The starting design was a helical minibinder of 91 residues, modelled against a metal-binding protein from Metallosphaera. All structures and changes in binding described here were predicted by a computational model, and none was measured.

Target sequence: MAKEESKYSREAEKAVKEGRVIELRTREGGPPLFVFMAREKGSHRDHIVGPTSCDCEYFLFHGILEGEGSCIHIQAYNIASRNESFRKIVVKREELKEILTEIFAYGKSLKLRKLISSR

Starting design: SMRAYVEKVMRLVRKAVAEVKRLREGGEVTRESVAKVIIDVIVDNIGIIQLPVIRYLILKLLKGEMNEDEAREFLRRFLRVTGVFTEEEMQ

The predicted pose of the binder on its target:
Amino acid sequence: MAKEESKYSREAEKAVKEGRVIELRTREGGPPLFVFMAREKGSHRDHIVGPTSCDCEYFLFHGILEGEGSCIHIQAYNIASRNESFRKIVVKREELKEILTEIFAYGKSLKLRKLISSR
Amino acid sequence: SMRAYVEKVMRLVRKAVAEVKRLREGGEVTRESVAKVIIDVIVDNIGIIQLPVIRYLILKLLKGEMNEDEAREFLRRFLRVTGVFTEEEMQ
């Protein structure tokens, strides 16, 4: 019998270990934005994430409407935060807009993946 | 105040909805062009921390799946659940 909290923690830990919890900052300044980057295989989306919030349907439906308050992406954020293991990327403001536009329009940002692979 | 913050966010949501509607009236519309308009409005006018809920509300309003009163209520609930405001501050 699998425990759901156990499963989420393992997948969240894997995402952190694979460097998929991204801290984006702009050269122009301001607060960082955090992205949970999906694996390349499958239909999962990149998500905007924070310590208590995520833009995924699970969080927005069950977390907000039912008051449960978490998802695997939030768990990954908090693991990376505690371990100081965010992958940090600095971009121009226009590059941030491109990344967000791709996530919004297509679910995943190719620009983000290119930036990561060119580092 | 929490009411002022909610109304500030709703003003930006309405602005984004209006800009998408103008885009639709002016020509060809793609997923990318709609997304760009929405992201431009959000990033240029509001802090990034609230981006998840604002994007969601804009999409729900554009699709007719929420009205403004429902969006305000969802936003209040989002702020409560995420710990931005306590139950007392939401009164």

Binder helix 2 lay along the target helix that runs from R93 to Y106. The binder's A35, I38 and I39 gathered around target F104, while its D40 and D44 formed salt bridges in the basic patch of target R93 and K97. From helix 3, binder L51 and P52 met a strand surface including target L33, I48 and C54, and binder R55 reached target D55 and F104. Helix 4 set binder F74, R77, F78 and V81 around target I64.

Each variant was made from the template, meaning the best design up to that point, and compared with it.

## Position 51, leucine to threonine

L51->T, in binder helix 3, ranked better and became the template. Leucine had rested against target L33 and I48, whereas the smaller threonine kept only L33. Elsewhere, binder I42, V43 and I46 gained contacts with target F104, L96 and P31, respectively, while binder A35 lost target F104 and A105, and binder D44 lost its salt bridge to target K97. Less bulk here may have let the binder settle into a better overall fit.

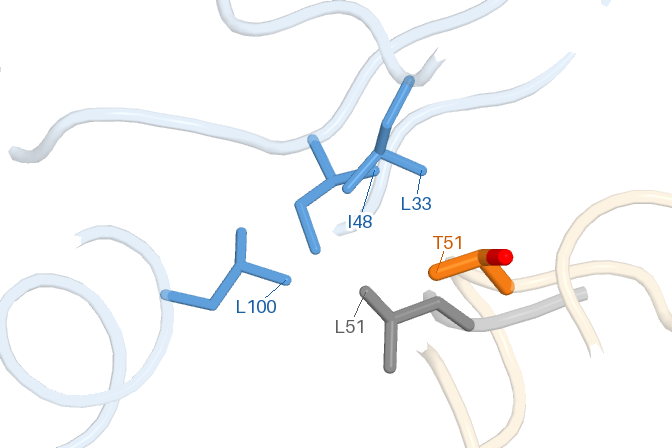
L51->T is shown with the old side chain in gray, the new one in orange, and target L33, I48 and L100 in blue. The close-ups each come from a single predicted structure, whose polar contacts are dashed; the text follows the consensus of the predictions, so the two can differ.

## Position 81, valine to lysine

Computed binding went down with V81->K in helix 4, so valine stayed. Both side chains contacted target I64, but in the variant binder R55 lost its hydrogen bond to the backbone of target F104. The lysine brought a charge to a hydrophobic contact without gaining a salt bridge, which probably made it a poorer partner than the compact valine.

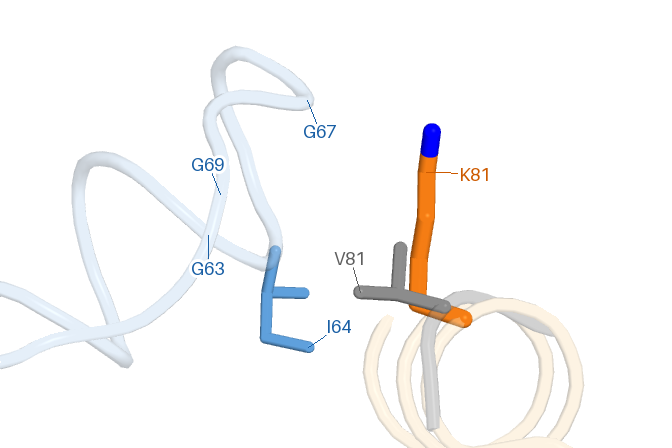
V81->K is shown beside target G63, I64, G67 and G69.

## Position 74, phenylalanine to tyrosine

The helix 4 mutation F74->Y ranked higher and was carried forward. In the template, the ring lay against target I64 and L65. Tyrosine preserved those contacts and added a hydrogen bond to the backbone of target L60, so its hydroxyl plausibly supplied a polar anchor at no cost in packing. Binder I42 also reached target I48, and binder Q50 formed a hydrogen bond with target S53.

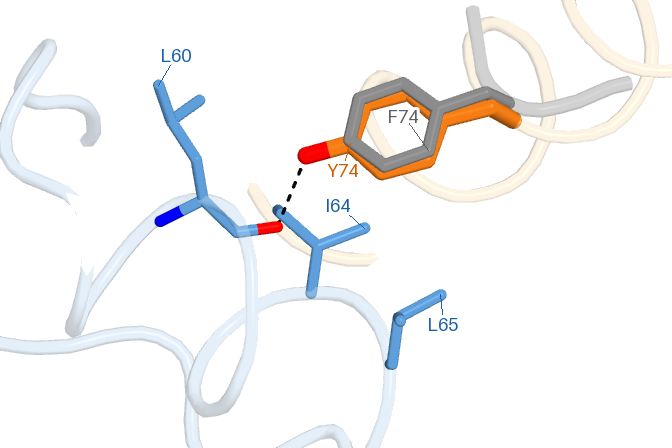
F74->Y appears with target L60, I64 and L65.

## Position 31, arginine to proline

R31->P, in helix 2, ranked about the same as the template and was not kept. Arginine had leaned on target A105 and hydrogen-bonded to its backbone, while proline only grazed that residue. The arginine's interactions therefore seemed to contribute little overall.

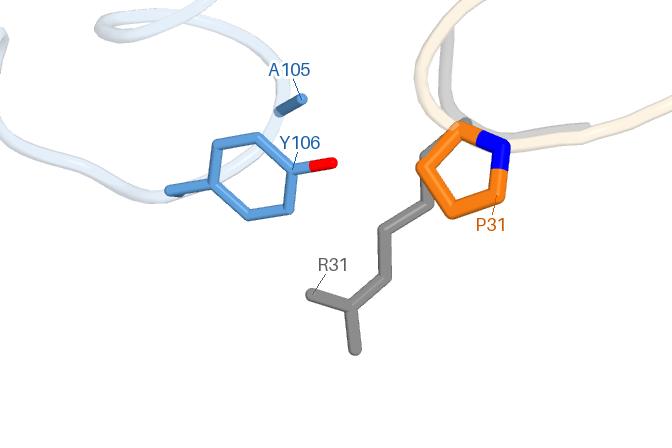
R31->P is drawn next to target A105 and Y106.

## Position 55, arginine to glutamine

With R55->Q in helix 3, the design was expected to be a weaker binder, and arginine was retained. It had rested on target F104, although close to the like charge of target R45. Glutamine removed that charge but made only marginal contact with target D55 and F104.

The surrounding interface shifted too. Binder A35 and L59 gained contact with target F104 as binder I39 lost it, binder T51 replaced binder I42 against target I48, and binder E32 lost its hydrogen bond to target Y106. Arginine's long reach may have been worth more than relief from the repulsion.

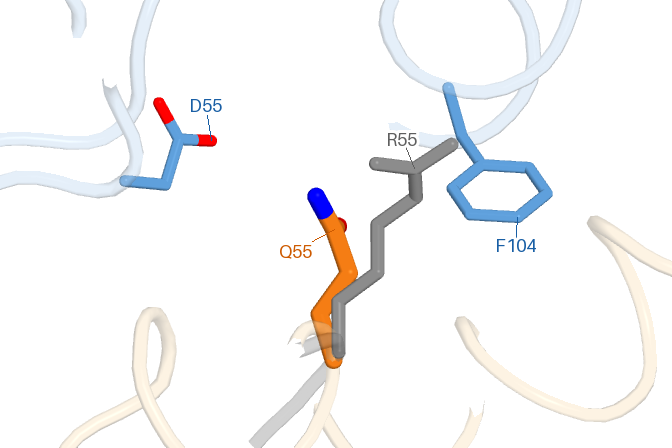
R55->Q is shown with target D55 and F104.

## Position 38, isoleucine to tyrosine

I38->Y left computed binding essentially unchanged, and the template kept isoleucine. Either side chain at this helix 2 site lay against target F104, though with tyrosine binder A35 lost contact with target T101. There appeared to be room for an aromatic ring, but it found no additional partner.

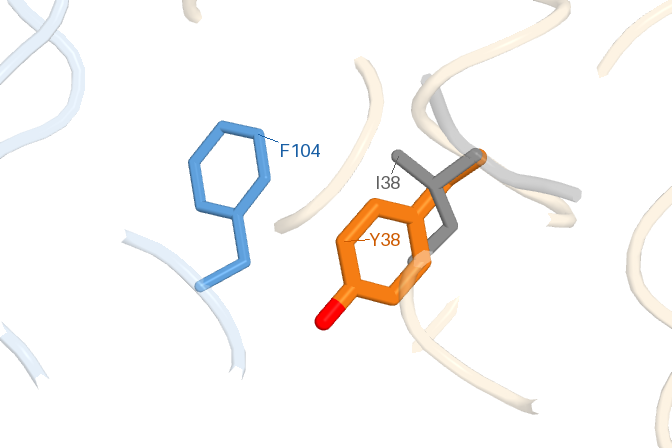
I38->Y appears alongside target F104.

## Position 39, isoleucine to serine

Computed binding went up with I39->S in helix 2, and this variant became the template. Isoleucine had contacted target K97, L100, T101 and F104. Serine kept L100 and hydrogen-bonded to both the side chain and the backbone of T101. Binder A35 regained target F104 and A105, and binder R31 reached target Y106, while binder Q50 lost its hydrogen bond to target S53.

A smaller residue may have let the helices sit together more comfortably. This variant alone could not separate the effect of size from that of the new hydrogen bonds.

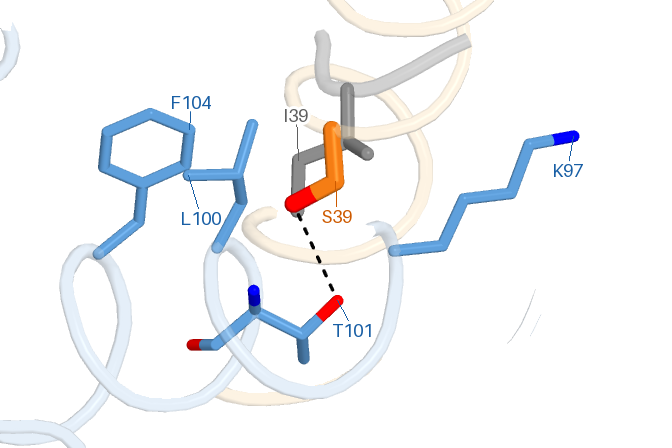
I39->S is shown among target K97, L100, T101 and F104.

## Position 36, lysine to asparagine

K36->N ranked level with the template and was not adopted. The lysine, in helix 2, had been near the like charge of target K97, and asparagine made a hydrogen bond to that residue instead. Losses nearby may have cancelled the benefit: binder S39 and V43 no longer contacted target L100, and binder D44 lost its salt bridge to target K97.

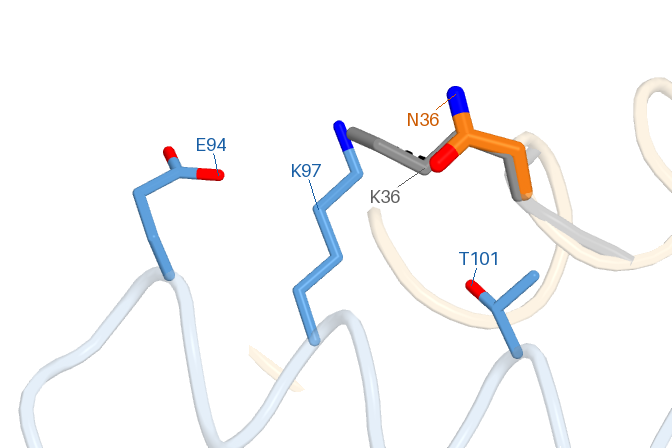
K36->N is drawn with target E94, K97 and T101.

## Position 52, proline to glutamine

The ranking hardly moved with P52->Q in helix 3, so proline remained. It already fitted against target I48, S53, C54 and D55. Glutamine held those contacts, reached target V49, and hydrogen-bonded to that residue's backbone and to target S53. Polar groups must give up water to form such bonds, which could explain the lack of a net gain.

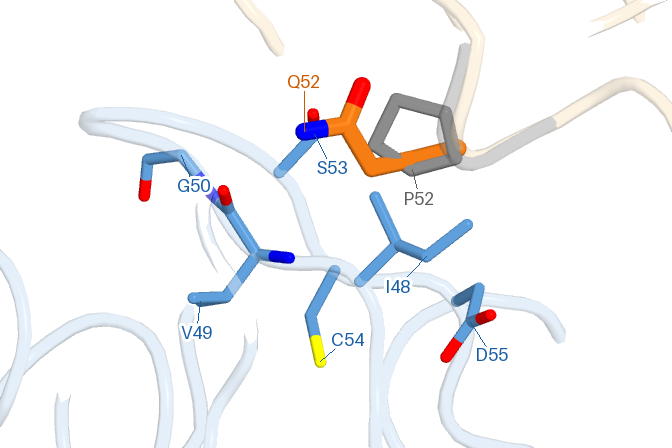
P52->Q is shown against target I48, V49, G50, S53, C54 and D55.

## Position 48, isoleucine to threonine

I48->T, in a binder loop, made no appreciable difference to computed binding and was left out. Neither side chain had a lasting contact with the target, consistent with a position whose polarity mattered little to the interface.

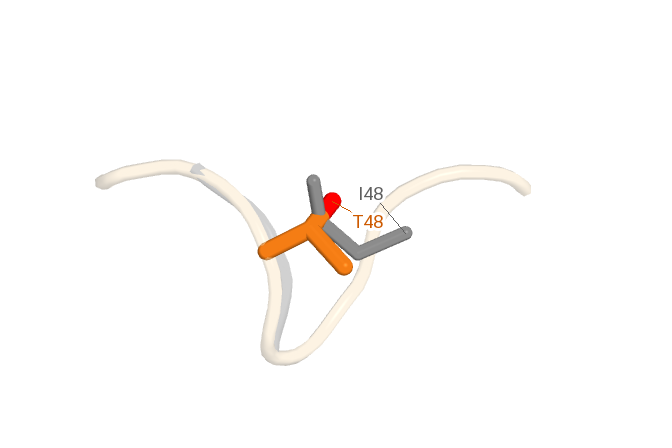
The binder's I48->T is shown with no target residue near enough to draw.

## Position 53, valine to leucine

The V53->L variant ranked alongside the template, which stayed as it was. Valine, in helix 3, only brushed target L60, and leucine did the same. Lengthening the hydrophobic side chain did not turn this glancing contact into firm packing.

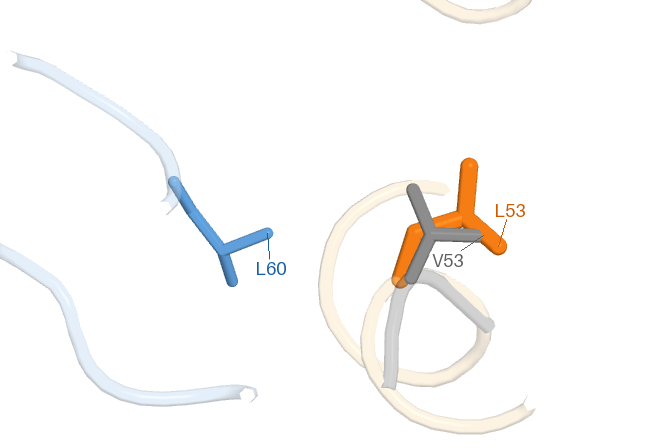
V53->L appears near target L60.

## Position 52, proline to glutamate

P52->E was expected to bind about as well as the template and was not carried forward. Glutamate kept proline's contacts with target I48, S53, C54 and D55, added target V49, and hydrogen-bonded to target S53 and the backbone of target G50. Binder Q50 also bonded to target S53, while binder V43 lost target L100. As with glutamine, a richer polar network on this strand surface brought no advantage over proline.

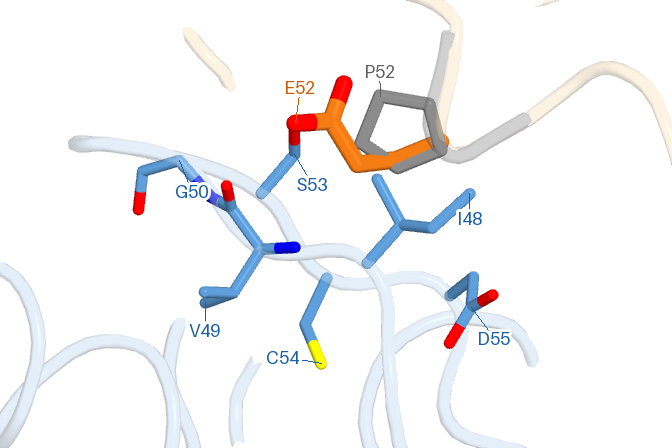
P52->E is drawn with target I48, V49, G50, S53, C54 and D55.

## Position 39, serine to valine

S39->V ranked about the same, and serine stayed in the template. Valine gave up the hydrogen bonds to target T101 and contacted target K97, L100, T101 and F104, as isoleucine once had. Among other shifts, binder R31 traded its contact with target Y106 for a hydrogen bond to the backbone of target A105, and binder I42 lost target L100.

Since valine matched serine, the serine's hydrogen bonds were apparently dispensable. Being smaller than isoleucine is the simplest explanation that fits all three residues.

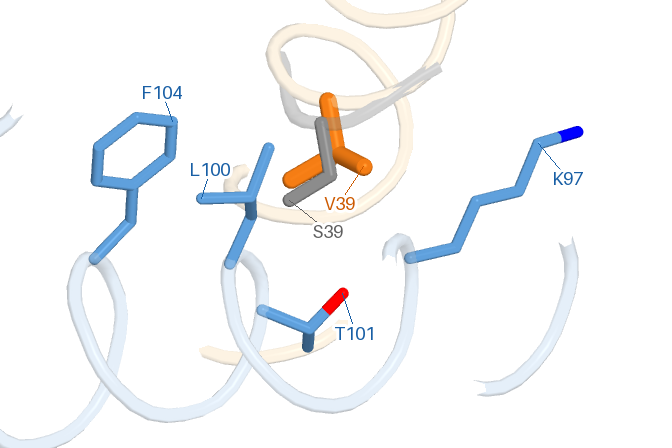
S39->V appears among target K97, L100, T101 and F104.

## Position 77, arginine to alanine

Computed binding held steady with R77->A in helix 4, and the mutation was not kept. Arginine had stretched across target I64 and L65 and hydrogen-bonded to the backbone of L65, whereas alanine scarcely reached I64. The contacts do not explain why so much could be removed without a penalty.

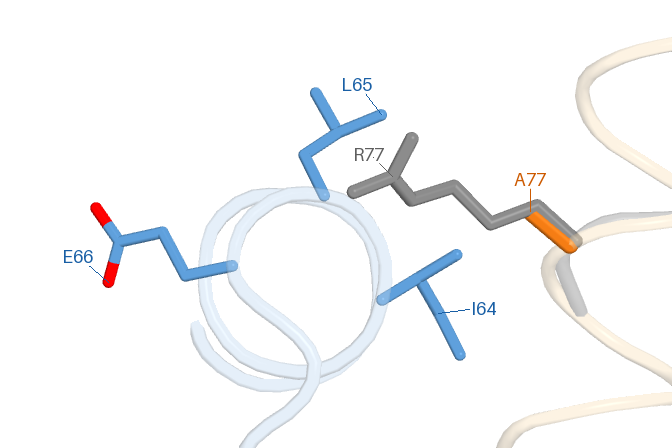
R77->A is shown beside target I64, L65 and E66.

## Position 40, aspartate to glutamine

D40->Q, in helix 2, ranked neither higher nor lower, leaving aspartate in place. Glutamine still lay against target K97, with a hydrogen bond replacing the salt bridge. Binder D44 also lost its salt bridge to that lysine, binder V43 lost target L100, and binder K36 gained target T101. A neutral polar partner seemed to be enough for target K97.

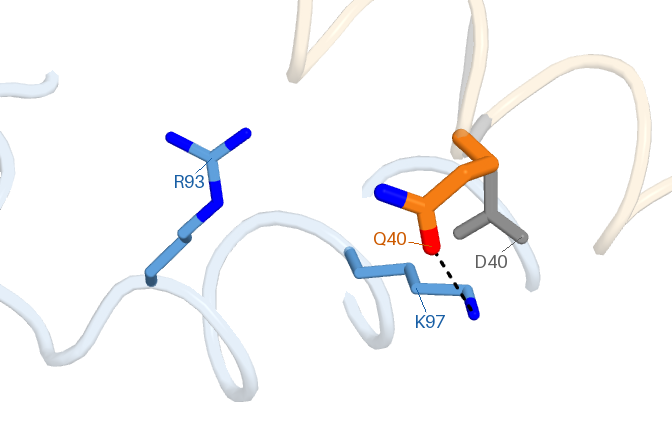
D40->Q is drawn with target R93 and K97.

## Position 31, arginine to histidine

R31->H gave much the same computed binding and was set aside. Arginine contacted target A105 and Y106 in this template, while histidine only skimmed A105. Together with the proline variant, this suggested a tolerant position at the edge of the interface.

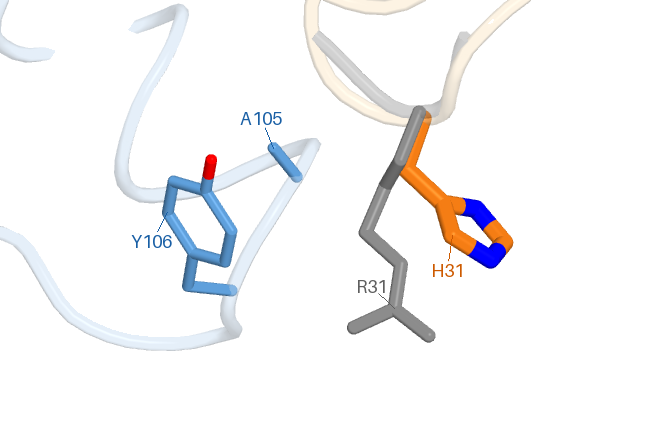
R31->H appears next to target A105 and Y106.

## Position 46, isoleucine to arginine

The loop mutation I46->R ranked on a par with the template and was not adopted. Arginine kept isoleucine's contacts with target P31 and L33, reached target L96, and hydrogen-bonded to target T26 and the backbones of target G29 and P31. Binder I42 and T51 also gained contact with target L33.

However, the new charge sat near target R93, which lost contact with binder V43, and binder P52 lost target I48. These costs may have balanced the gains.

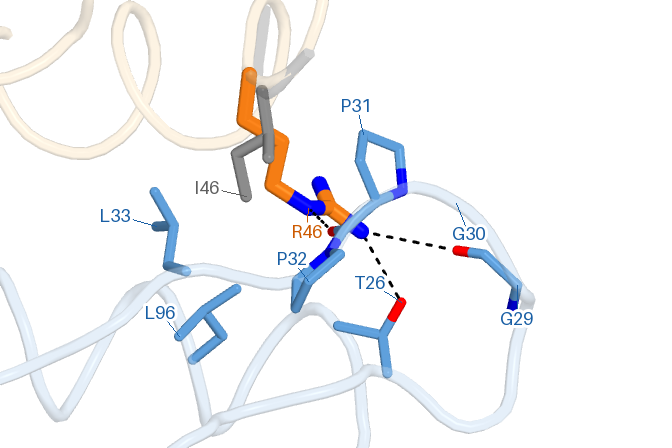
I46->R is shown with target T26, G29, P31, L33 and L96 among the surrounding residues.

## The best design and what the target favored

The best design carried L51->T + F74->Y + I39->S and ranked far better than the start.

Final sequence: SMRAYVEKVMRLVRKAVAEVKRLREGGEVTRESVAKVISDVIVDNIGIIQTPVIRYLILKLLKGEMNEDEAREYLRRFLRVTGVFTEEEMQ

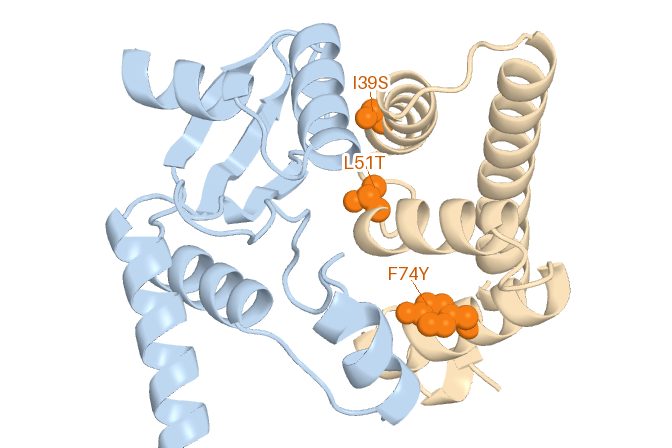
The whole complex is shown with the target in pale blue, the binder in pale orange, and the side chains that differ from the start as orange spheres.

The final interface was predicted with confidence and rested on two largely hydrophobic patches. Binder A35, I38, S39, I42 and V43 covered the target helix around L100, T101 and F104, flanked by salt bridges from binder D40 and D44. Binder Y74, F78, V81 and T82 covered the region around target F59, L60 and I64. Several of these positions were never varied, so their importance is inferred from contacts alone.

On the binder, the predictions favored modest size at two sites: threonine over leucine at 51, and serine or valine rather than isoleucine at 39. At 74 they favored tyrosine, whose ring could pack while its hydroxyl reached the target backbone. They also favored keeping the long arginine at 55 and the nonpolar valine at 81, making glutamine and lysine, respectively, the replacements to avoid. Binder positions 31, 36, 38, 40, 46, 48, 52, 53 and 77 tolerated the mutations tried, and extra hydrogen bonds alone were no reliable route to stronger predicted binding.